User: What do the target and the starting design look like?

Target, a bacterial heme NO-binding domain-containing protein: MKGIINKGIQELVETKFGVEAWLKIKELANCEEPFFAASENYPDEMTIALVKAAAEVSGLSPEEVQVEFGKYWVPNTGRKAYPTFFQIAGTTPREFLINMNRVHDIATRTAVGAAPPKFSYEELPDGKLIMRYHSKRKLCSVLRGLIMGVGILYQKELEVVEKCCMFQGADYCEMEISFDA

Starting design, a 75-residue minibinder: SFVVRVWRKSLNQLQAEFARAKAEGSKHKLENVMEKLTDLKKMMRAYRDPSAEYHRIATELAQAMRETQAAINAQ

Modelled complex:
């Protein structure tokens, strides 16, 4: 995971519950990193541990924490971190989601030891969008939350149906997105 | 206090990370260290403490930030 994701979890927790809650979450997660750098790569296991610890502290499920993070991240952490992208991403949530692959691809290429792009998308004939993200299955609800966060950004209701994560055997997430109007 | 001990540990770890990044001559890693030092500064400003240890940490943090910036500029 890119450090900007872990920084966003920190920001969500600090905003909702304060610094002491964040420090407790890091302790519960055995997180030895004092801070995260946005463009640096961190093991997915660290993000999973932080989400699990946040779930314990908040009383939410890990999936609910992931969704709340994604909904927070797009209009807040992400918008502040990538202001130029958010200015030019488009006038619709569909345009934003298609262009989101470009932002992730750029961030991945600038990191030491960068892996191939983890995003892909497919446009369906009926206007729906398929988004795929190669991640640990325990983090698939992050993608769902991010998509819902784009809906919040544009004040639109998006219907998101999780396709592949249901099988629990795959190393990728697949979301089918329906756009109202 | 507990928070002050966390800040001391965080600064020590970032100083070790700085030393590694400088030894490698990696501008990118030095910039990452500066980002983390800046975040520590923001956190300490939000949670101030009157103790002598807090003030020693704040002084050392300011010095670490100056040293990290100088190393970045030398790349």
């Amino acid at each position: 995971m890119k450090g900007i994701i872990n920084k966003g979890i920190q920001e969500l927790v600090e905003t909702k519950f304060g610094v002491e809650a964040w420090l407790k979450i890091k302790e519960l997660a055995n997180c030895e990193e004092p801070f995260f750098a946005a463009s640096e790569n961190y093991p997915d296991e660290m993000t999973i541990a932080l989400v699990k610890a946040a779930a314990e502290v908040s009383g939410l499920s890990p999936e609910e924490v992931q969704v709340e993070f994604g909904k927070y991240w797009v209009p807040n952490t992400g918008r502040k971190a990538y202001p130029t992208f958010f200015q030019i991403a488009g006038t619709t949530p569909r345009e934003f989601l298609i262009n989101m692959n470009r932002v992730h691809d750029i961030a991945t290429r600038t990191a030491v030891g960068a892996a191939p792009p983890k995003f892909s998308y497919e446009e369906l004939p009926d206007g729906k969008l398929i988004m795929r993200y190669h991640s640990k299955r325990k983090l698939c609800s992050v993608l769902r939350g991010l998509i819902m966060g784009v809906g919040i950004l544009y004040q639109k209701e998006l219907e998101v149906v999780e396709k592949c994560c249901m099988f629990q055997g795959a190393d990728y997430c697949e979301m089918e997105i329906s756009f109202d109007a | 206090s507990f928070v002050v001990r966390v800040w001391r540990k965080s600064l020590n770890q970032l100083q070790a990370e700085f030393a590694r990044a400088k030894a490698e001559g990696s501008k990118h890693k030095l910039e990452n260290v500066m980002e983390k030092l800046t975040d520590l500064k923001k956190m300490m400003r939000a949670y101030r403490d009157p103790s002598a240890e807090y003030h020693r940490i704040a002084t050392e943090l300011a010095q670490a930030m100056r040293e990290t910036q100088a190393a970045i500029n030398a790349q």

Reply: The binder's first two helices lie against a target loop spanning E32 to E40, and against nearby helices bearing the target's K7, V19 and L23. All structures and effects on binding here are computed predictions, not measurements.

User: The binder's K36 rests against the target's F35, F36 and A37 and forms a salt bridge with its E40. Does K36E push affinity up or down?

Reply: Down sharply, the predictions say, with no reliable pose remaining. The swap probably turns attraction to the target's E40 into repulsion.

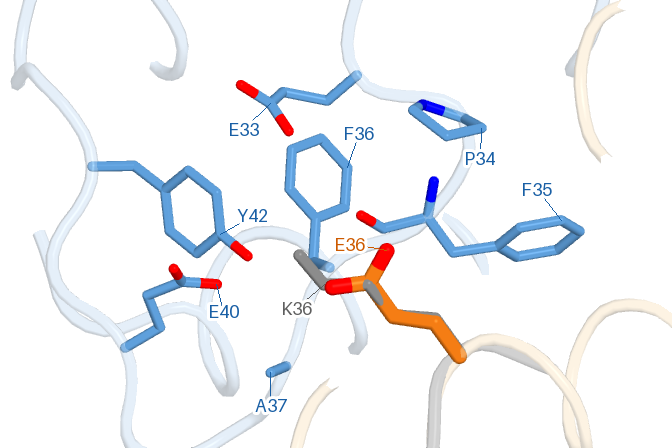
K36E overlaid on the earlier pose near target F35, F36, A37 and E40, with the old side chain gray, the new one orange and target residues blue. In every panel, a dashed line is a polar contact in that particular model; the discussion ignores those that don't recur across predictions.

User: The binder's S26 sits in a loop without steady target contact. True or false: S26D strengthens binding.

Reply: False; predicted binding gets much weaker, and the pose becomes uncertain. The contacts don't explain why.

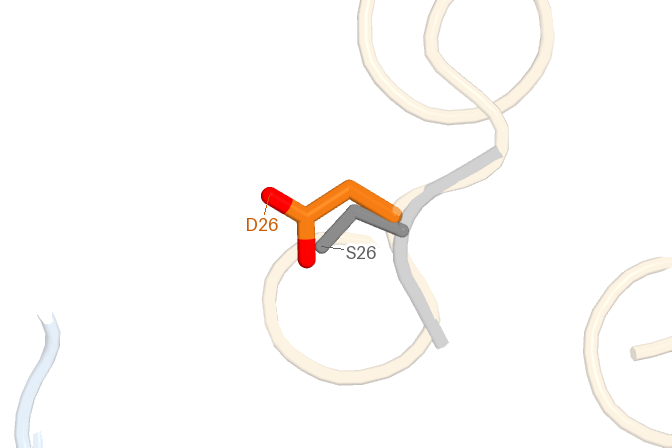
S26D overlaid on the earlier pose, with no target residue close enough to show.

User: The binder's L40, in helix 2, leans on the target's F35. What would you anticipate from L40K?

Reply: A large predicted decline, with no dependable placement. A charged group is probably unwelcome beside that greasy ring.

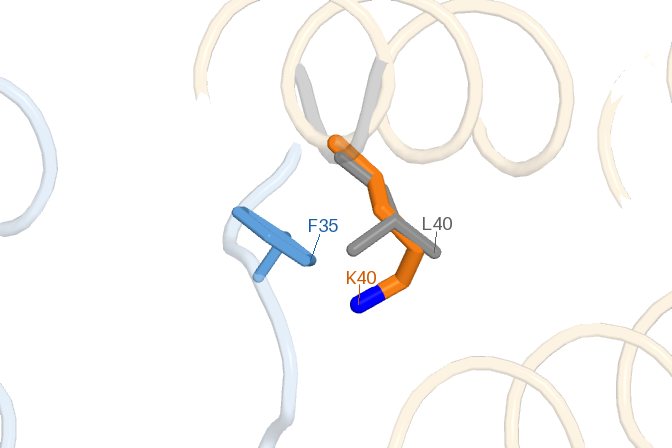
L40K overlaid on the earlier pose beside target F35.

User: Does L40Y, replacing the same leucine against the target's F35, move affinity up or down?

Reply: Neither direction, the predictions suggest. Tyrosine still meets F35, while the binder's F2 gains contact with target K24, and its V3 with target E20 and L23. An uncharged ring seems tolerable, but the starting design remains the best so far.

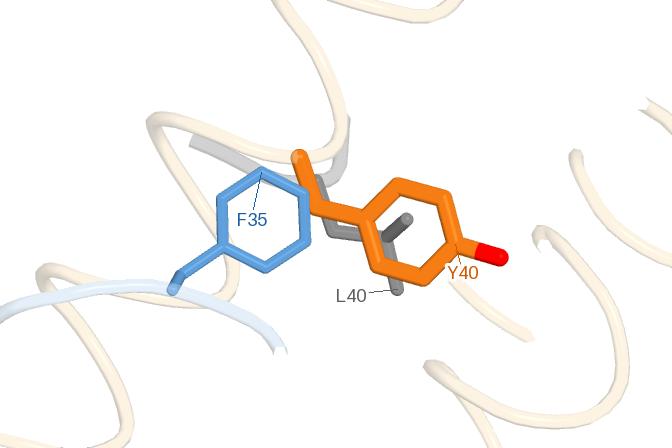
L40Y beside target F35.

User: The binder's N32 touches the target's A37. True or false: N32Q strengthens binding.

Reply: False; this mutant is predicted to bind far more weakly and has no trustworthy pose. Glutamine keeps the amide but adds a carbon, so length may matter here.

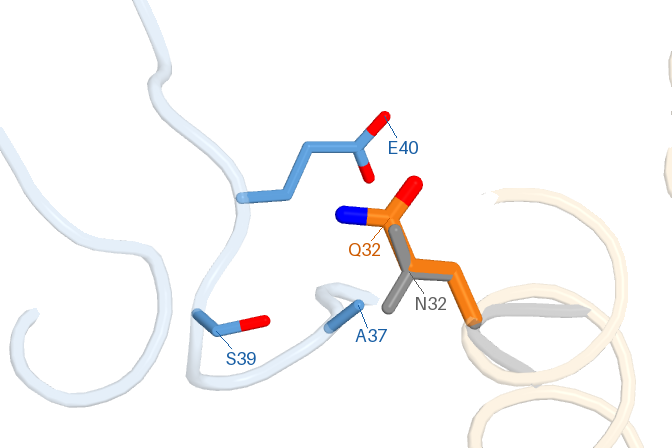
N32Q overlaid on the earlier pose near target A37, S39 and E40.

User: Back at the binder's L40, against the target's F35, what would you expect from L40E?

Reply: A steep predicted decline, without a convincing pose. Both charges fare badly, which suggests this spot needs an uncharged, largely hydrophobic side chain.

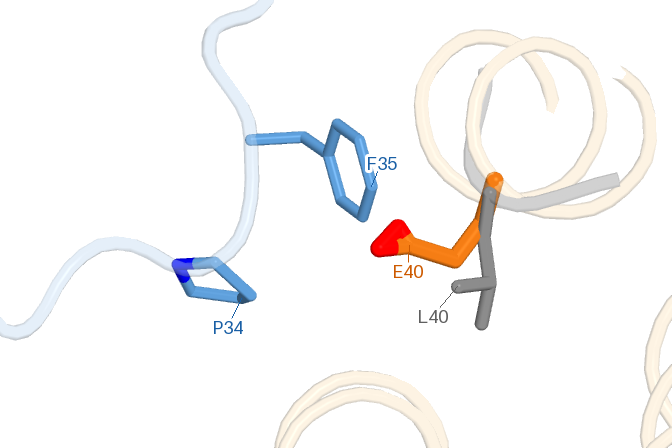
L40E overlaid on the earlier pose near target P34 and F35.

User: The binder's E35 forms a salt bridge with target K7, touches A37 and hydrogen-bonds to the backbone of A38. Does E35R send affinity up or down?

Reply: Far down, as modelled, and the placement becomes unreliable. Arginine would face the target's K7 with a like charge and probably lose the backbone hydrogen bond too.

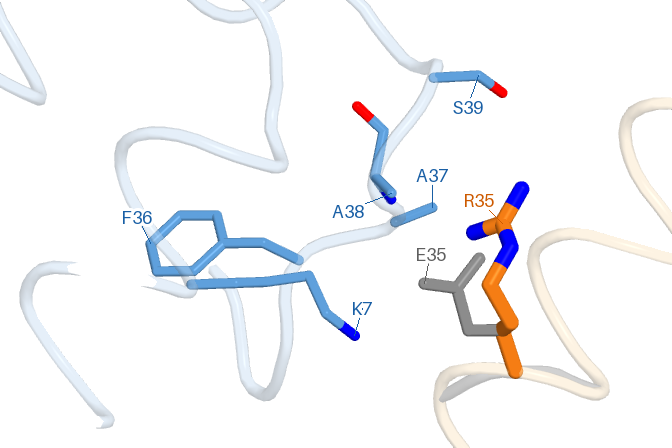
E35R overlaid on the earlier pose near target K7, A37 and A38.

User: The binder's V6, in helix 1, sits against the target's L23. True or false: V6L strengthens binding.

Reply: False; predicted binding gets weaker. Leucine still reaches L23, but the binder's F2 loses it. The larger side chain may crowd its neighbor away.

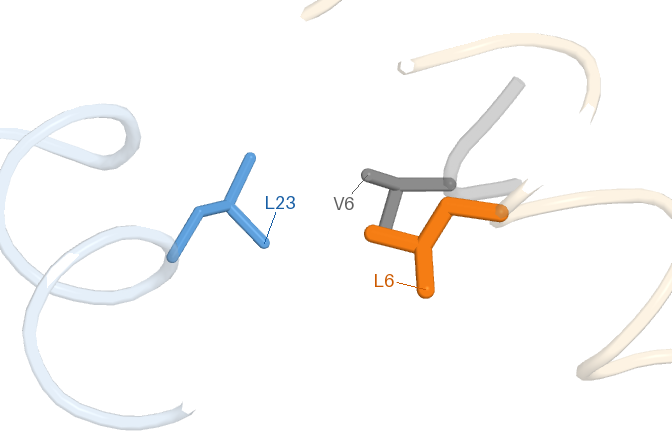
V6L beside target L23.

User: The binder's D39 pairs with the target's K7 and touches its F35. What would you anticipate from D39E?

Reply: A decline in predicted binding. Both contacts survive, so they don't account for it, though the shorter aspartate may fit the gap more comfortably.

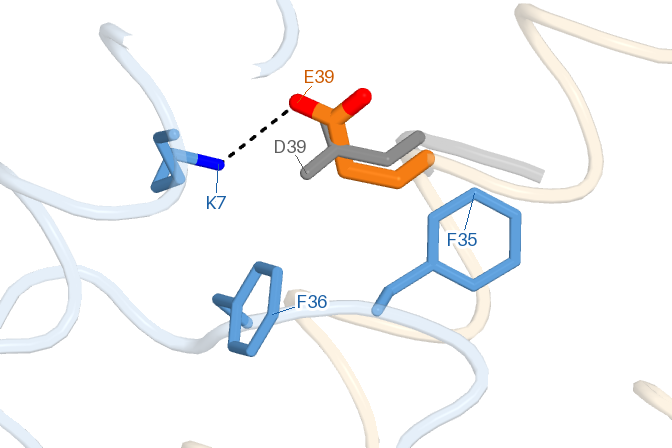
D39E near target K7, F35 and F36.

User: Does L40M, another swap of the binder leucine facing target F35, raise or lower affinity?

Reply: Predicted affinity rises greatly, making this the best design so far. Methionine keeps the F35 contact, the binder's M43 now reaches target Q10, and its Y47 hydrogen-bonds to target E20. A flexible, unbranched hydrophobic chain may let the surfaces settle together better than leucine or tyrosine does.

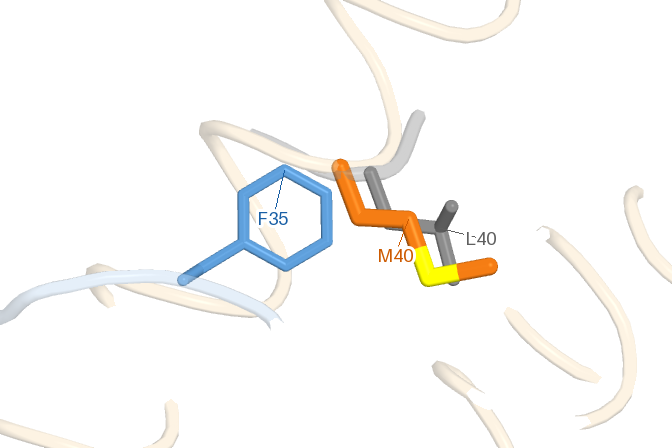
L40M beside target F35.

User: With L40M carried forward, the binder's L14 rests on the target's P34. True or false: L14F strengthens binding.

Reply: False; computed binding is far weaker, with no clear pose. A rigid ring may be too bulky against the target loop.

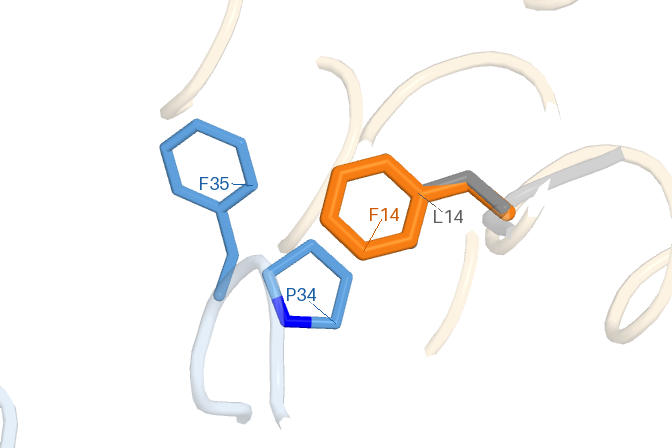
L14F overlaid on the earlier pose near target P34 and F35.

User: The binder's R48 lies in a loop and makes no lasting target contact. What would you expect from R48Q?

Reply: Essentially no predicted change. Glutamine makes no lasting contact either, so this charge seems to matter little. The swap isn't kept.

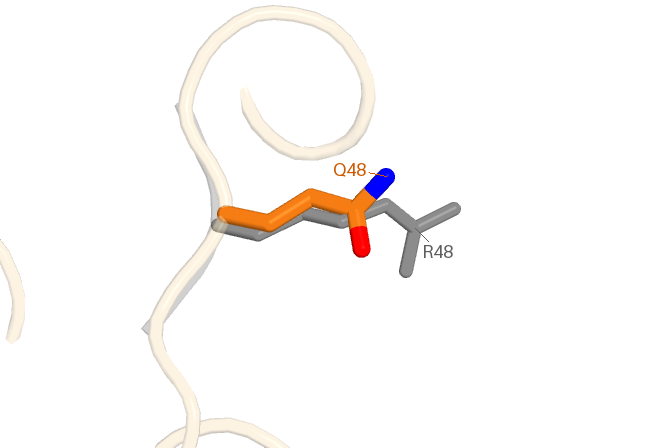
R48Q, with no target residue close enough to show.

User: The binder's W7, in helix 1, only grazes the target's V19 and F35. Does W7M push affinity up or down?

Reply: Up, by prediction, so L40M+W7M becomes the best design so far. Methionine itself has no steady target contact. The binder's F2 gains target K24, and its V3 gains target E20 and L23, while its M43 loses target Q10 and its Y47 loses target E20. Removing the bulky ring may let helix 1 settle closer, though similar gains with L40Y brought no predicted benefit.

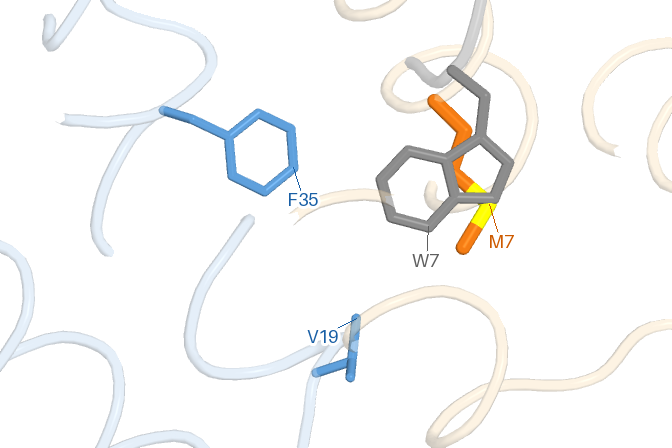
W7M near target V19 and F35.

User: On that background, the binder's S10 just brushes the target's P34 and F35. True or false: S10T strengthens binding.

Reply: False; predicted binding gets much weaker. Threonine presses on F35, but the binder's L14 loses that ring and its M43 loses target L23. The extra methyl may wedge the surfaces apart.

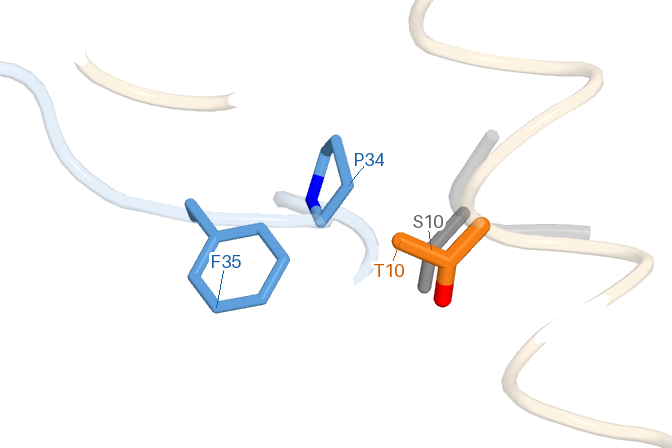
S10T near target P34 and F35.

User: The binder's D39 still forms its salt bridge with target K7 and touches F35. What would you anticipate from D39R?

Reply: A large predicted decline, leaving no credible pose. Arginine probably repels K7, and its length may add to the trouble, since even glutamate fares worse than aspartate.

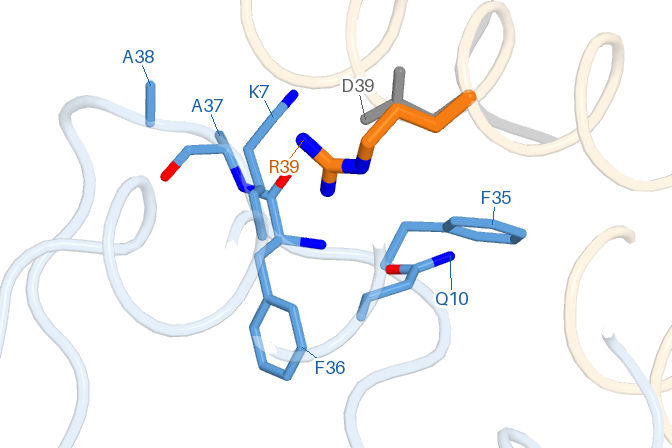
D39R overlaid on the earlier pose near target K7, Q10 and F35.

User: Which design comes out best overall?

Reply: W7M+L40M, which has a confidently modelled interface and is predicted to bind far better than the start.

Final design: SFVVRVMRKSLNQLQAEFARAKAEGSKHKLENVMEKLTDMKKMMRAYRDPSAEYHRIATELAQAMRETQAAINAQ

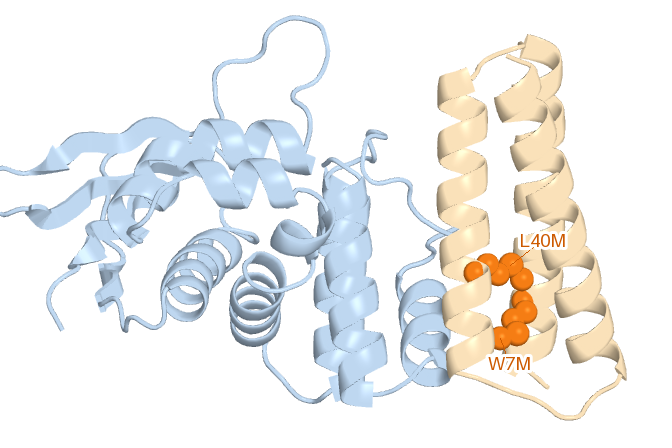
The final complex, with the target pale blue, the binder pale orange and the side chains changed from the start as orange spheres.

User: So what does this target want from a binder?

Reply: The predictions favor a snug hydrophobic fit around the target's P34 and F35, from the binder's L14, M40 and M43. Methionine does best of the residues tried at binder position 40, and beats tryptophan at 7. The binder's F2, V3 and V6 cover the target's L23.

They also favor complementary charges: the binder's E35 and short D39 facing target K7, and its K36 facing target E40. In the final model, the binder's N32 hydrogen-bonds to that E40 as well.

They argue against reversing those charges, placing a charge at binder position 40, or putting aspartate at 26. They also discourage extra bulk at binder positions 6, 10, 14, 32 and 39, where even one added carbon can weaken predicted binding.